# Tuning a minibinder against a DUF3219 protein

The target is a DUF3219 domain-containing protein from Bacillales.

Target sequence: MAEELILDGHTIKLDDYEESLMDGLRKLSVRFQVTSEEYHDIAVLLYKETFQVSVPERNLLFEGKIVQYFTSLTNLYQEGQTGDYYLTLLEIAGEGSQK

Starting binder sequence: GYEEIIEEAISLLENLKEEPENYKVEAIKEENGDGTDYRIIVDGENTFEAYRSYGEDPDPPFDFDPDEEFEDQEEKLDYLIEKLKDLLEKIQNQ

Predicted starting complex, target first:
Amino acid sequence: MAEELILDGHTIKLDDYEESLMDGLRKLSVRFQVTSEEYHDIAVLLYKETFQVSVPERNLLFEGKIVQYFTSLTNLYQEGQTGDYYLTLLEIAGEGSQK
Amino acid sequence: GYEEIIEEAISLLENLKEEPENYKVEAIKEENGDGTDYRIIVDGENTFEAYRSYGEDPDPPFDFDPDEEFEDQEEKLDYLIEKLKDLLEKIQNQ
């Protein structure tokens, strides 16, 4: 199981990792936790919706987009709280993109 | 995996029912060009969010009527908890 995901150079430590193919495109489903201290940085990162996706332990590098996520975030009135993210990324077909 | 996230949201909303009028609970459904975003907000903070892009999967991820009216906050909480339990059941039966 891969333990790290890198999105546009930002490293995320994973609690769960699944890798599959959808019509020949990479599909990753990951779960991770964020602390109340990390929440703003993670929210800003995920707002971009598309990323250079890297999983070094799997020797994966591709451009991907978010196709589904769920979050459950307790907050903010209690320090030390964590929230969970479940995130699904799909490889962008073709020249998707990039500069 | 993500069943735990839905269960956490259910548990939080059930805890709010101990003093339901102490909290402002909002439910927002927003469509954008790429998909539908569903949020439950408690006192201005996201408590639960679900997003699905259009055309990726036929199953609806989470749905509620944003114009539903309630007699009180406890009824609103019961409605949202029911919708989360419906989502959890759909996922568990796949």

All structures and binding changes here are computed predictions, not laboratory observations.

## 1. N32R

Asn32, on the binder's first strand, makes no lasting contact with the target. Should we keep or toss N32R? Keep it: predicted binding improves greatly, making this the best design so far.

Arg32 rests against target Tyr47 and hydrogen-bonds to target Tyr69. Arginine's length probably bridges a gap that asparagine cannot. Elsewhere, binder Tyr23 and Asp43 pick up contacts with target Tyr77.

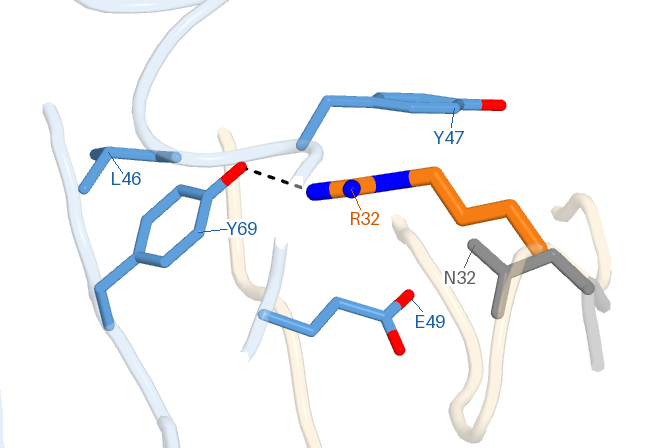
N32R near target Tyr47 and Tyr69 (blue), with the old side chain (gray) overlaid on the pose of the new one (orange). In every panel, a dashed line is a polar contact in that particular model; the text goes by what most predictions agree on, which may be fewer bonds.

## 2. Y51I

Tyr51, on the binder's third strand, touches target Ile66 and Tyr69 and pairs backbones with the latter. Does Y51I strengthen the binder's hold? No, predicted binding gets much weaker.

The candidate cannot be placed reliably on the target, so its contacts are unknown. Isoleucine suits strands, but probably cannot replace the ring's broad packing surface.

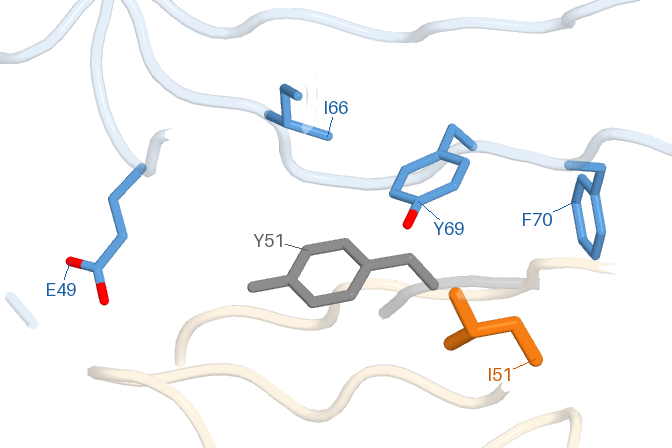
Y51I beside target Ile66, Tyr69 and Phe70.

## 3. R32V and T47Y

Binder Arg32 engages target Tyr47 and Tyr69, while binder Thr47, on the third strand, pairs backbones with target Leu73. What's the binding outcome of R32V with T47Y? A large predicted reduction.

The new tyrosine keeps the pairing and leans on Leu73, but Val32 has no steady partner. Losing arginine is the likely cause, given the first candidate, though the tyrosine may contribute.

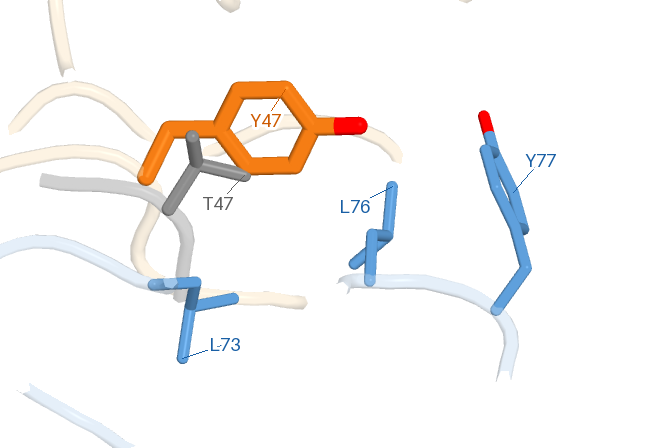
T47Y beside target Leu73, Leu76 and Tyr77.

## 4. G1V and A9N

The binder's terminal Gly1 grazes target Tyr86, and Ala9 on its first helix grazes target Ser72. If we swap in G1V and A9N, does it hold on any differently? Yes, its modelled hold loosens.

Val1 gains packing and a backbone hydrogen bond with Tyr86, and Asn9 bonds to Ser72. Losses elsewhere, including binder Asn46's hydrogen bond to target Tyr39, may outweigh these gains.

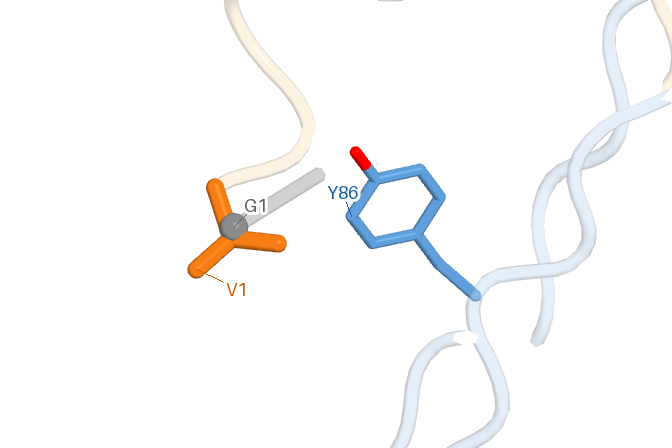
G1V beside target Tyr86.

## 5. E8G

Glu8, on the binder's first helix, hydrogen-bonds to target Ser72 but sits near the similarly negative target Asp84. Does E8G make the binder less effective? No, it is predicted to be about equally effective.

Gly8 has no stable contact, so relief from repulsion may offset the lost bond. The best design so far retains Glu8.

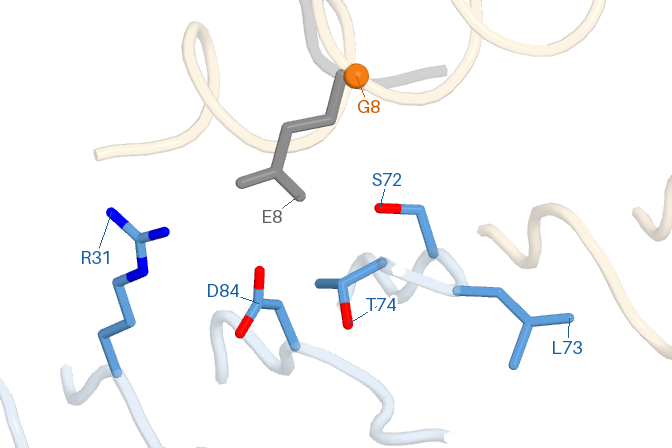
E8G near target Arg31, Ser72 and Asp84.

## 6. A9L and T47F

Binder Ala9 brushes target Ser72, and binder Thr47 pairs with target Leu73. Are A9L and T47F a pair to keep or toss? Toss them; predicted binding worsens.

Phe47 preserves the pairing and meets target Thr74 and Tyr77, while Leu9 finds no partner. The binder's first helix loses contacts, including Glu4's salt bridge to target Arg31, suggesting that added bulk unsettles it.

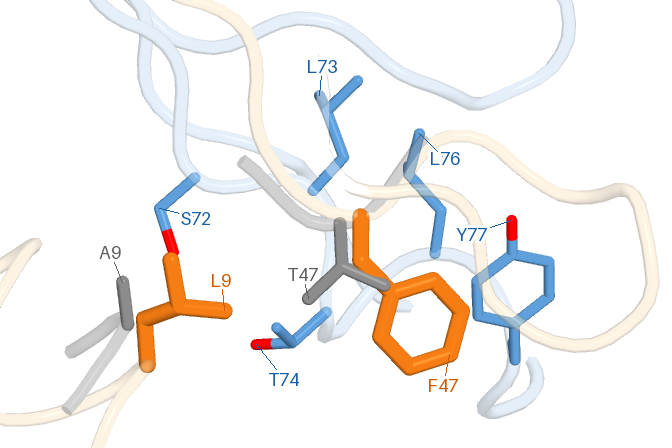
T47F and A9L near target Ser72, Leu73, Thr74 and Tyr77.

## 7. N15E and L16V

Asn15 and Leu16, farther along the binder's first helix, have no consistent target contacts. Do N15E and L16V strengthen its hold? Yes, predicted binding strengthens, and both join the best design so far.

Glu15 lies against target Leu76, which Val16 only skims, and binder Leu12 gains contact with target Asn75. Glutamate's extra methylene may help it reach the leucine, but neither swap can be credited alone.

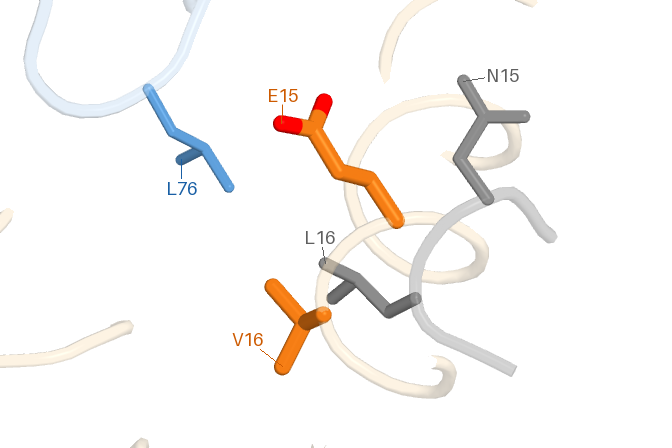
N15E and L16V beside target Leu76.

## 8. I6V

Ile6, on the binder's first helix, sits against target Phe70. What does I6V do to binding? It brings a predicted improvement and is carried forward.

Val6 still touches Phe70, and binder Tyr2 now reaches target Gln68 and Tyr69, hydrogen-bonding to the Gln68 backbone. Trimming one carbon may let the helix settle more snugly.

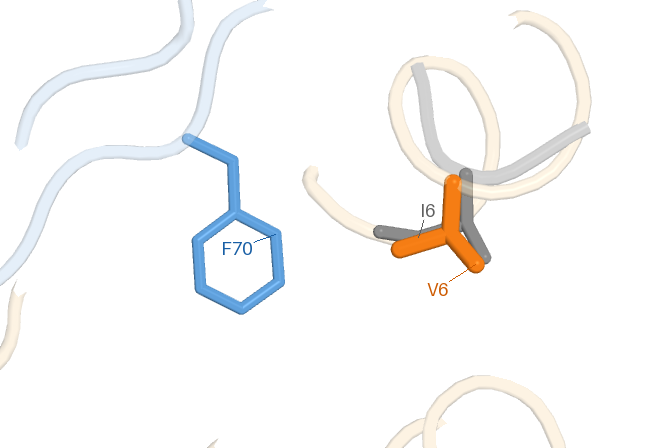
I6V beside target Phe70.

## 9. I5R and Y23R

Ile5, on the binder's first helix, nestles among target Phe70 to Ser72 and Asp84 to Tyr86. Binder loop residue Tyr23 touches target Tyr77. With I5R and Y23R, does the binder hold on differently? Yes, its predicted hold is far weaker.

Arg23 keeps its partner and adds a hydrogen bond. Arg5 bonds to Ser72 and Tyr86 but packs less widely. A charge may fit this snug site poorly, although neither swap is tested alone.

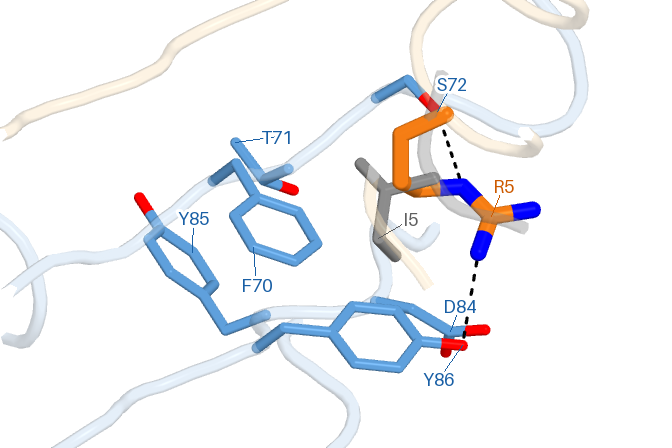
I5R among target Phe70, Ser72, Asp84 and Tyr86.

## 10. Y2L and E15K

Tyr2, starting the binder's first helix, covers target Gln68, Tyr69, Phe70 and Tyr86 and hydrogen-bonds to Gln68 and Thr88. Binder Glu15 touches target Leu76. Do Y2L and E15K make binding less effective? Yes, according to the prediction.

Leu2 retains only Phe70 and Tyr86, and Lys15 lets go of Leu76. Either loss could explain the decline.

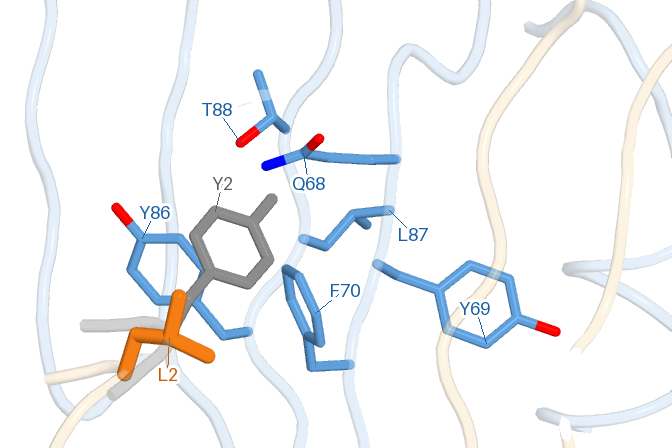
Y2L near target Gln68, Phe70, Tyr86 and Thr88.

## 11. E45I

Glu45, on the binder's third strand, rests on target Leu73. Keep or toss E45I? Toss it; computed binding worsens sharply.

Although more hydrophobic, Ile45 hardly reaches Leu73, and binder Tyr2 loses target Gln68 and Tyr69. The branched shape may fit poorly, but the local contacts don't explain so large a drop.

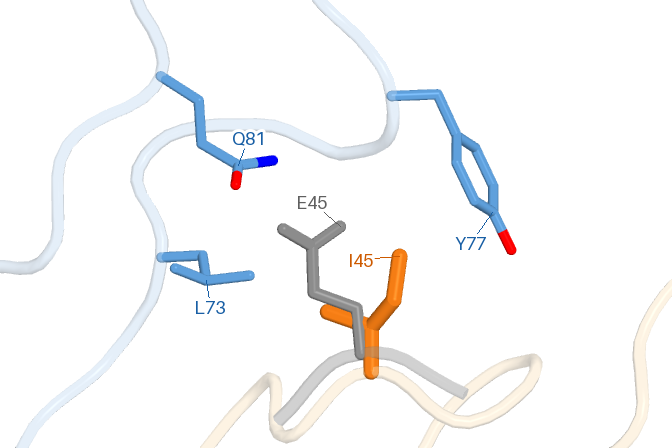
E45I near target Leu73, Tyr77 and Gln81.

## 12. E8R and R52A

Binder Glu8 now forms a salt bridge with target Arg31, still close to target Asp84. Arg52, on the binder's third strand, hydrogen-bonds to target Gln68. Do E8R and R52A tighten the hold? No, binding is expected to weaken.

Arg8 bridges to Asp84 but faces the positive Arg31, and Ala52 loses the hydrogen bond. Reversing the charge seems to trade one repulsion for another.

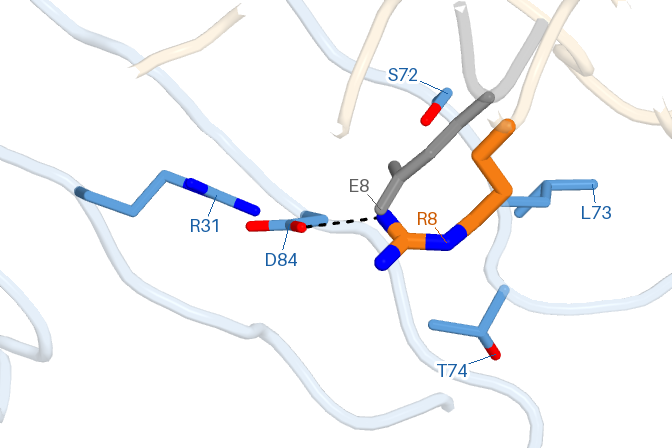
E8R near target Arg31, Thr74 and Asp84.

## 13. D34K

Binder loop residue Asp34 hydrogen-bonds through its backbone to target Glu49. What's the outcome of D34K? A reduction in predicted binding.

Despite its complementary charge, Lys34 only brushes that glutamate, and the bond disappears. Loop shape may matter more here than charge.

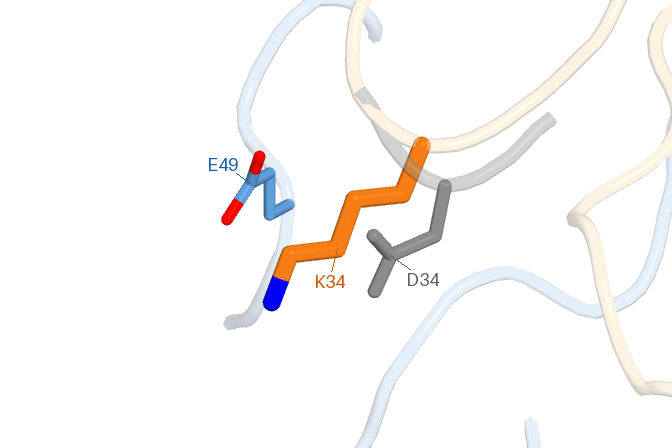
D34K beside target Glu49.

## 14. L12K

Leu12, on the binder's first helix, tucks against target Leu73, Asn75 and Leu76. If we swap in L12K, does the hold change? Yes, the binder is predicted to lose much of its grip.

Lys12 contacts target Thr74 instead. The patch formed by the two target leucines probably offers little to a charged side chain that prefers water.

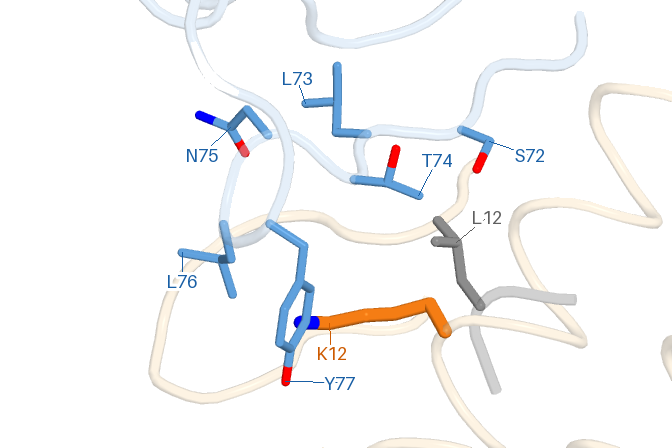
L12K near target Leu73, Thr74, Asn75 and Leu76.

## 15. L12F and F48S

Binder Leu12 occupies that same patch, while Phe48 on the binder's third strand presses against target Phe70. Do L12F and F48S leave the binder less effective? Yes, far less effective in the prediction.

The binder shifts position, leaving Phe12 without a steady contact and Ser48 pairing backbones with target Asn75. Removing the ring beside Phe70 may let the strand slip, though both swaps could contribute.

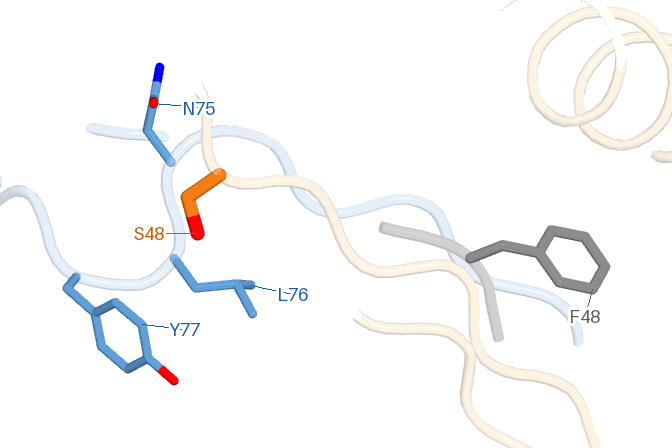
F48S near target Asn75, Leu76 and Tyr77, with the old binder overlaid on the new pose.

## 16. D43Y

Asp43, in a binder loop, hydrogen-bonds to target Tyr77. Is D43Y one to keep or toss? Toss it; modelled binding becomes much worse.

Tyr43 finds no lasting partner, and the binder moves on the target. A compact hydrogen-bond acceptor likely secures this loop in a way the bulky ring cannot.

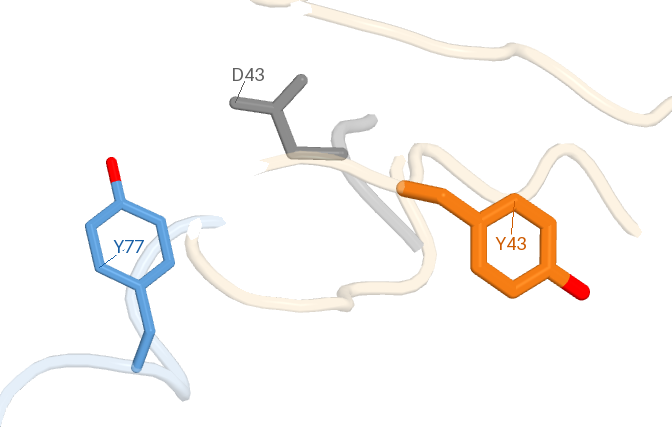
D43Y beside target Tyr77.

## 17. L12F

Binder Leu12 touches target Leu73, Asn75 and Leu76. Does L12F alone strengthen binding? No, predicted binding gets weaker.

Phe12 keeps only Leu76, suggesting that shape matters here alongside hydrophobicity. The decline is milder than with F48S included, which points to a separate cost for losing binder Phe48.

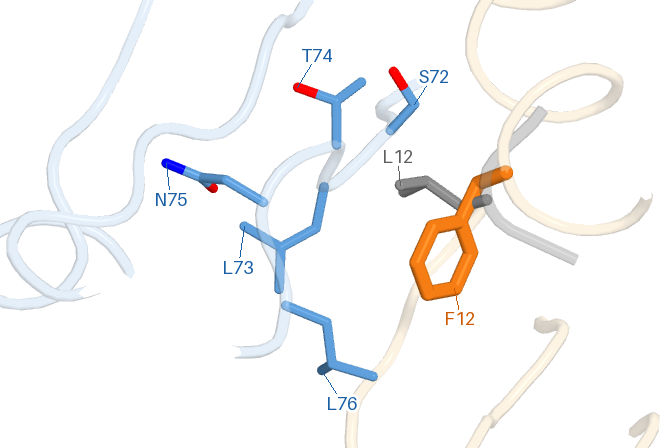
L12F near target Leu73, Asn75 and Leu76.

## 18. I5E and A50G

Binder Ile5 spans the target strands carrying Phe70 and Asp84, and Ala50 on the binder's third strand also touches Phe70. What comes of I5E with A50G? A large drop in computed binding.

Glu5 holds only target Ser72 and brings negative charge near Asp84, while Gly50 scarcely meets the target. Repulsion, lost packing and a more flexible strand may all contribute.

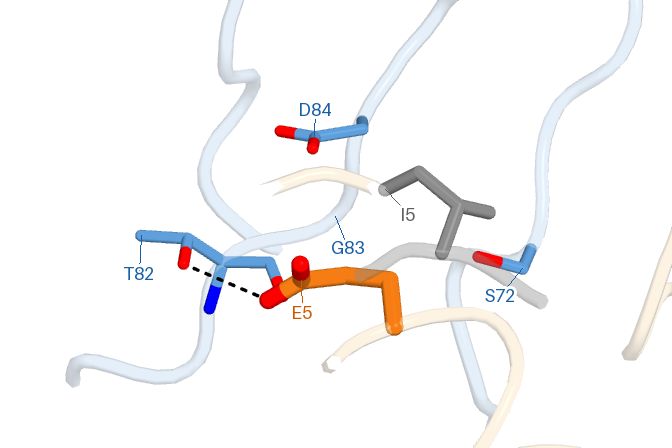
I5E near target Ser72 and Asp84, with the old binder overlaid on the new pose.

## 19. Y2F and R52K

Binder Tyr2 hydrogen-bonds to target Thr88 and the Gln68 backbone, and binder Arg52 also bonds to Gln68. With Y2F and R52K swapped in, is the hold any different? Yes, it is predicted to loosen.

Phe2 preserves the ring's packing and Lys52 touches Gln68, but those hydrogen bonds vanish. They probably matter, though the two positions' shares cannot be separated.

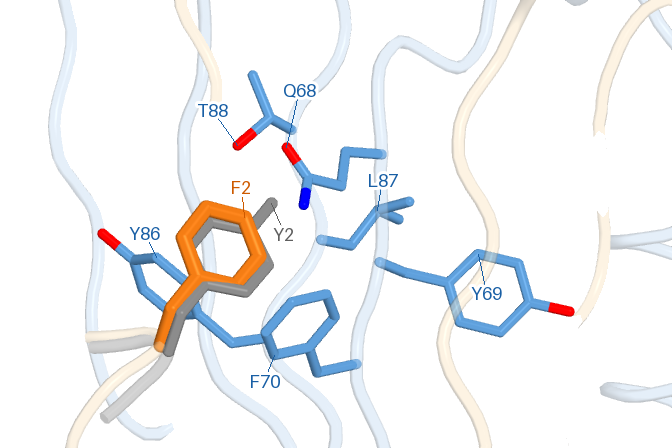
Y2F near target Gln68, Phe70, Tyr86 and Thr88.

## What the target wants from a binder

The best design overall carries I6V, N15E, L16V and N32R, and is predicted to bind far better than the start.

Final sequence: GYEEIVEEAISLLEEVKEEPENYKVEAIKEERGDGTDYRIIVDGENTFEAYRSYGEDPDPPFDFDPDEEFEDQEEKLDYLIEKLKDLLEKIQNQ

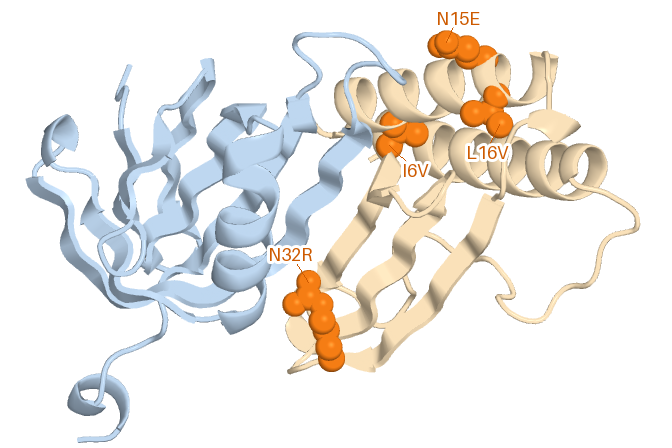
The final complex, with the target pale blue, the binder pale orange and side chains that differ from the start as orange spheres.

The predictions favor a binder strand, Thr47 through Ser53, paired with the target backbone from Val67 to Leu73. Along it, they prefer aromatic Phe48 and Tyr51, with Glu45 just upstream.

On the binder's first helix, they favor closely fitted hydrophobic side chains: Ile5 across the target sheet, the smaller Val6 on target Phe70, and Leu12 against target Leu73 and Leu76. Binder Glu15 and Val16 help as a pair.

Polar contacts complete the modelled interface. The binder's long Arg32 reaches target Tyr47 and Tyr69, its Asp34 and Asp43 tie down loops, and its Tyr2 and Arg52 bond to target Gln68. The evidence for Tyr2, Ile5 and Arg52 comes only from paired swaps.

The predictions argue against charges at binder positions 5 and 12, and against large rings at 12 and 43. They also give no support to adding a positive charge at 8 or 34 simply because an acidic target residue lies nearby.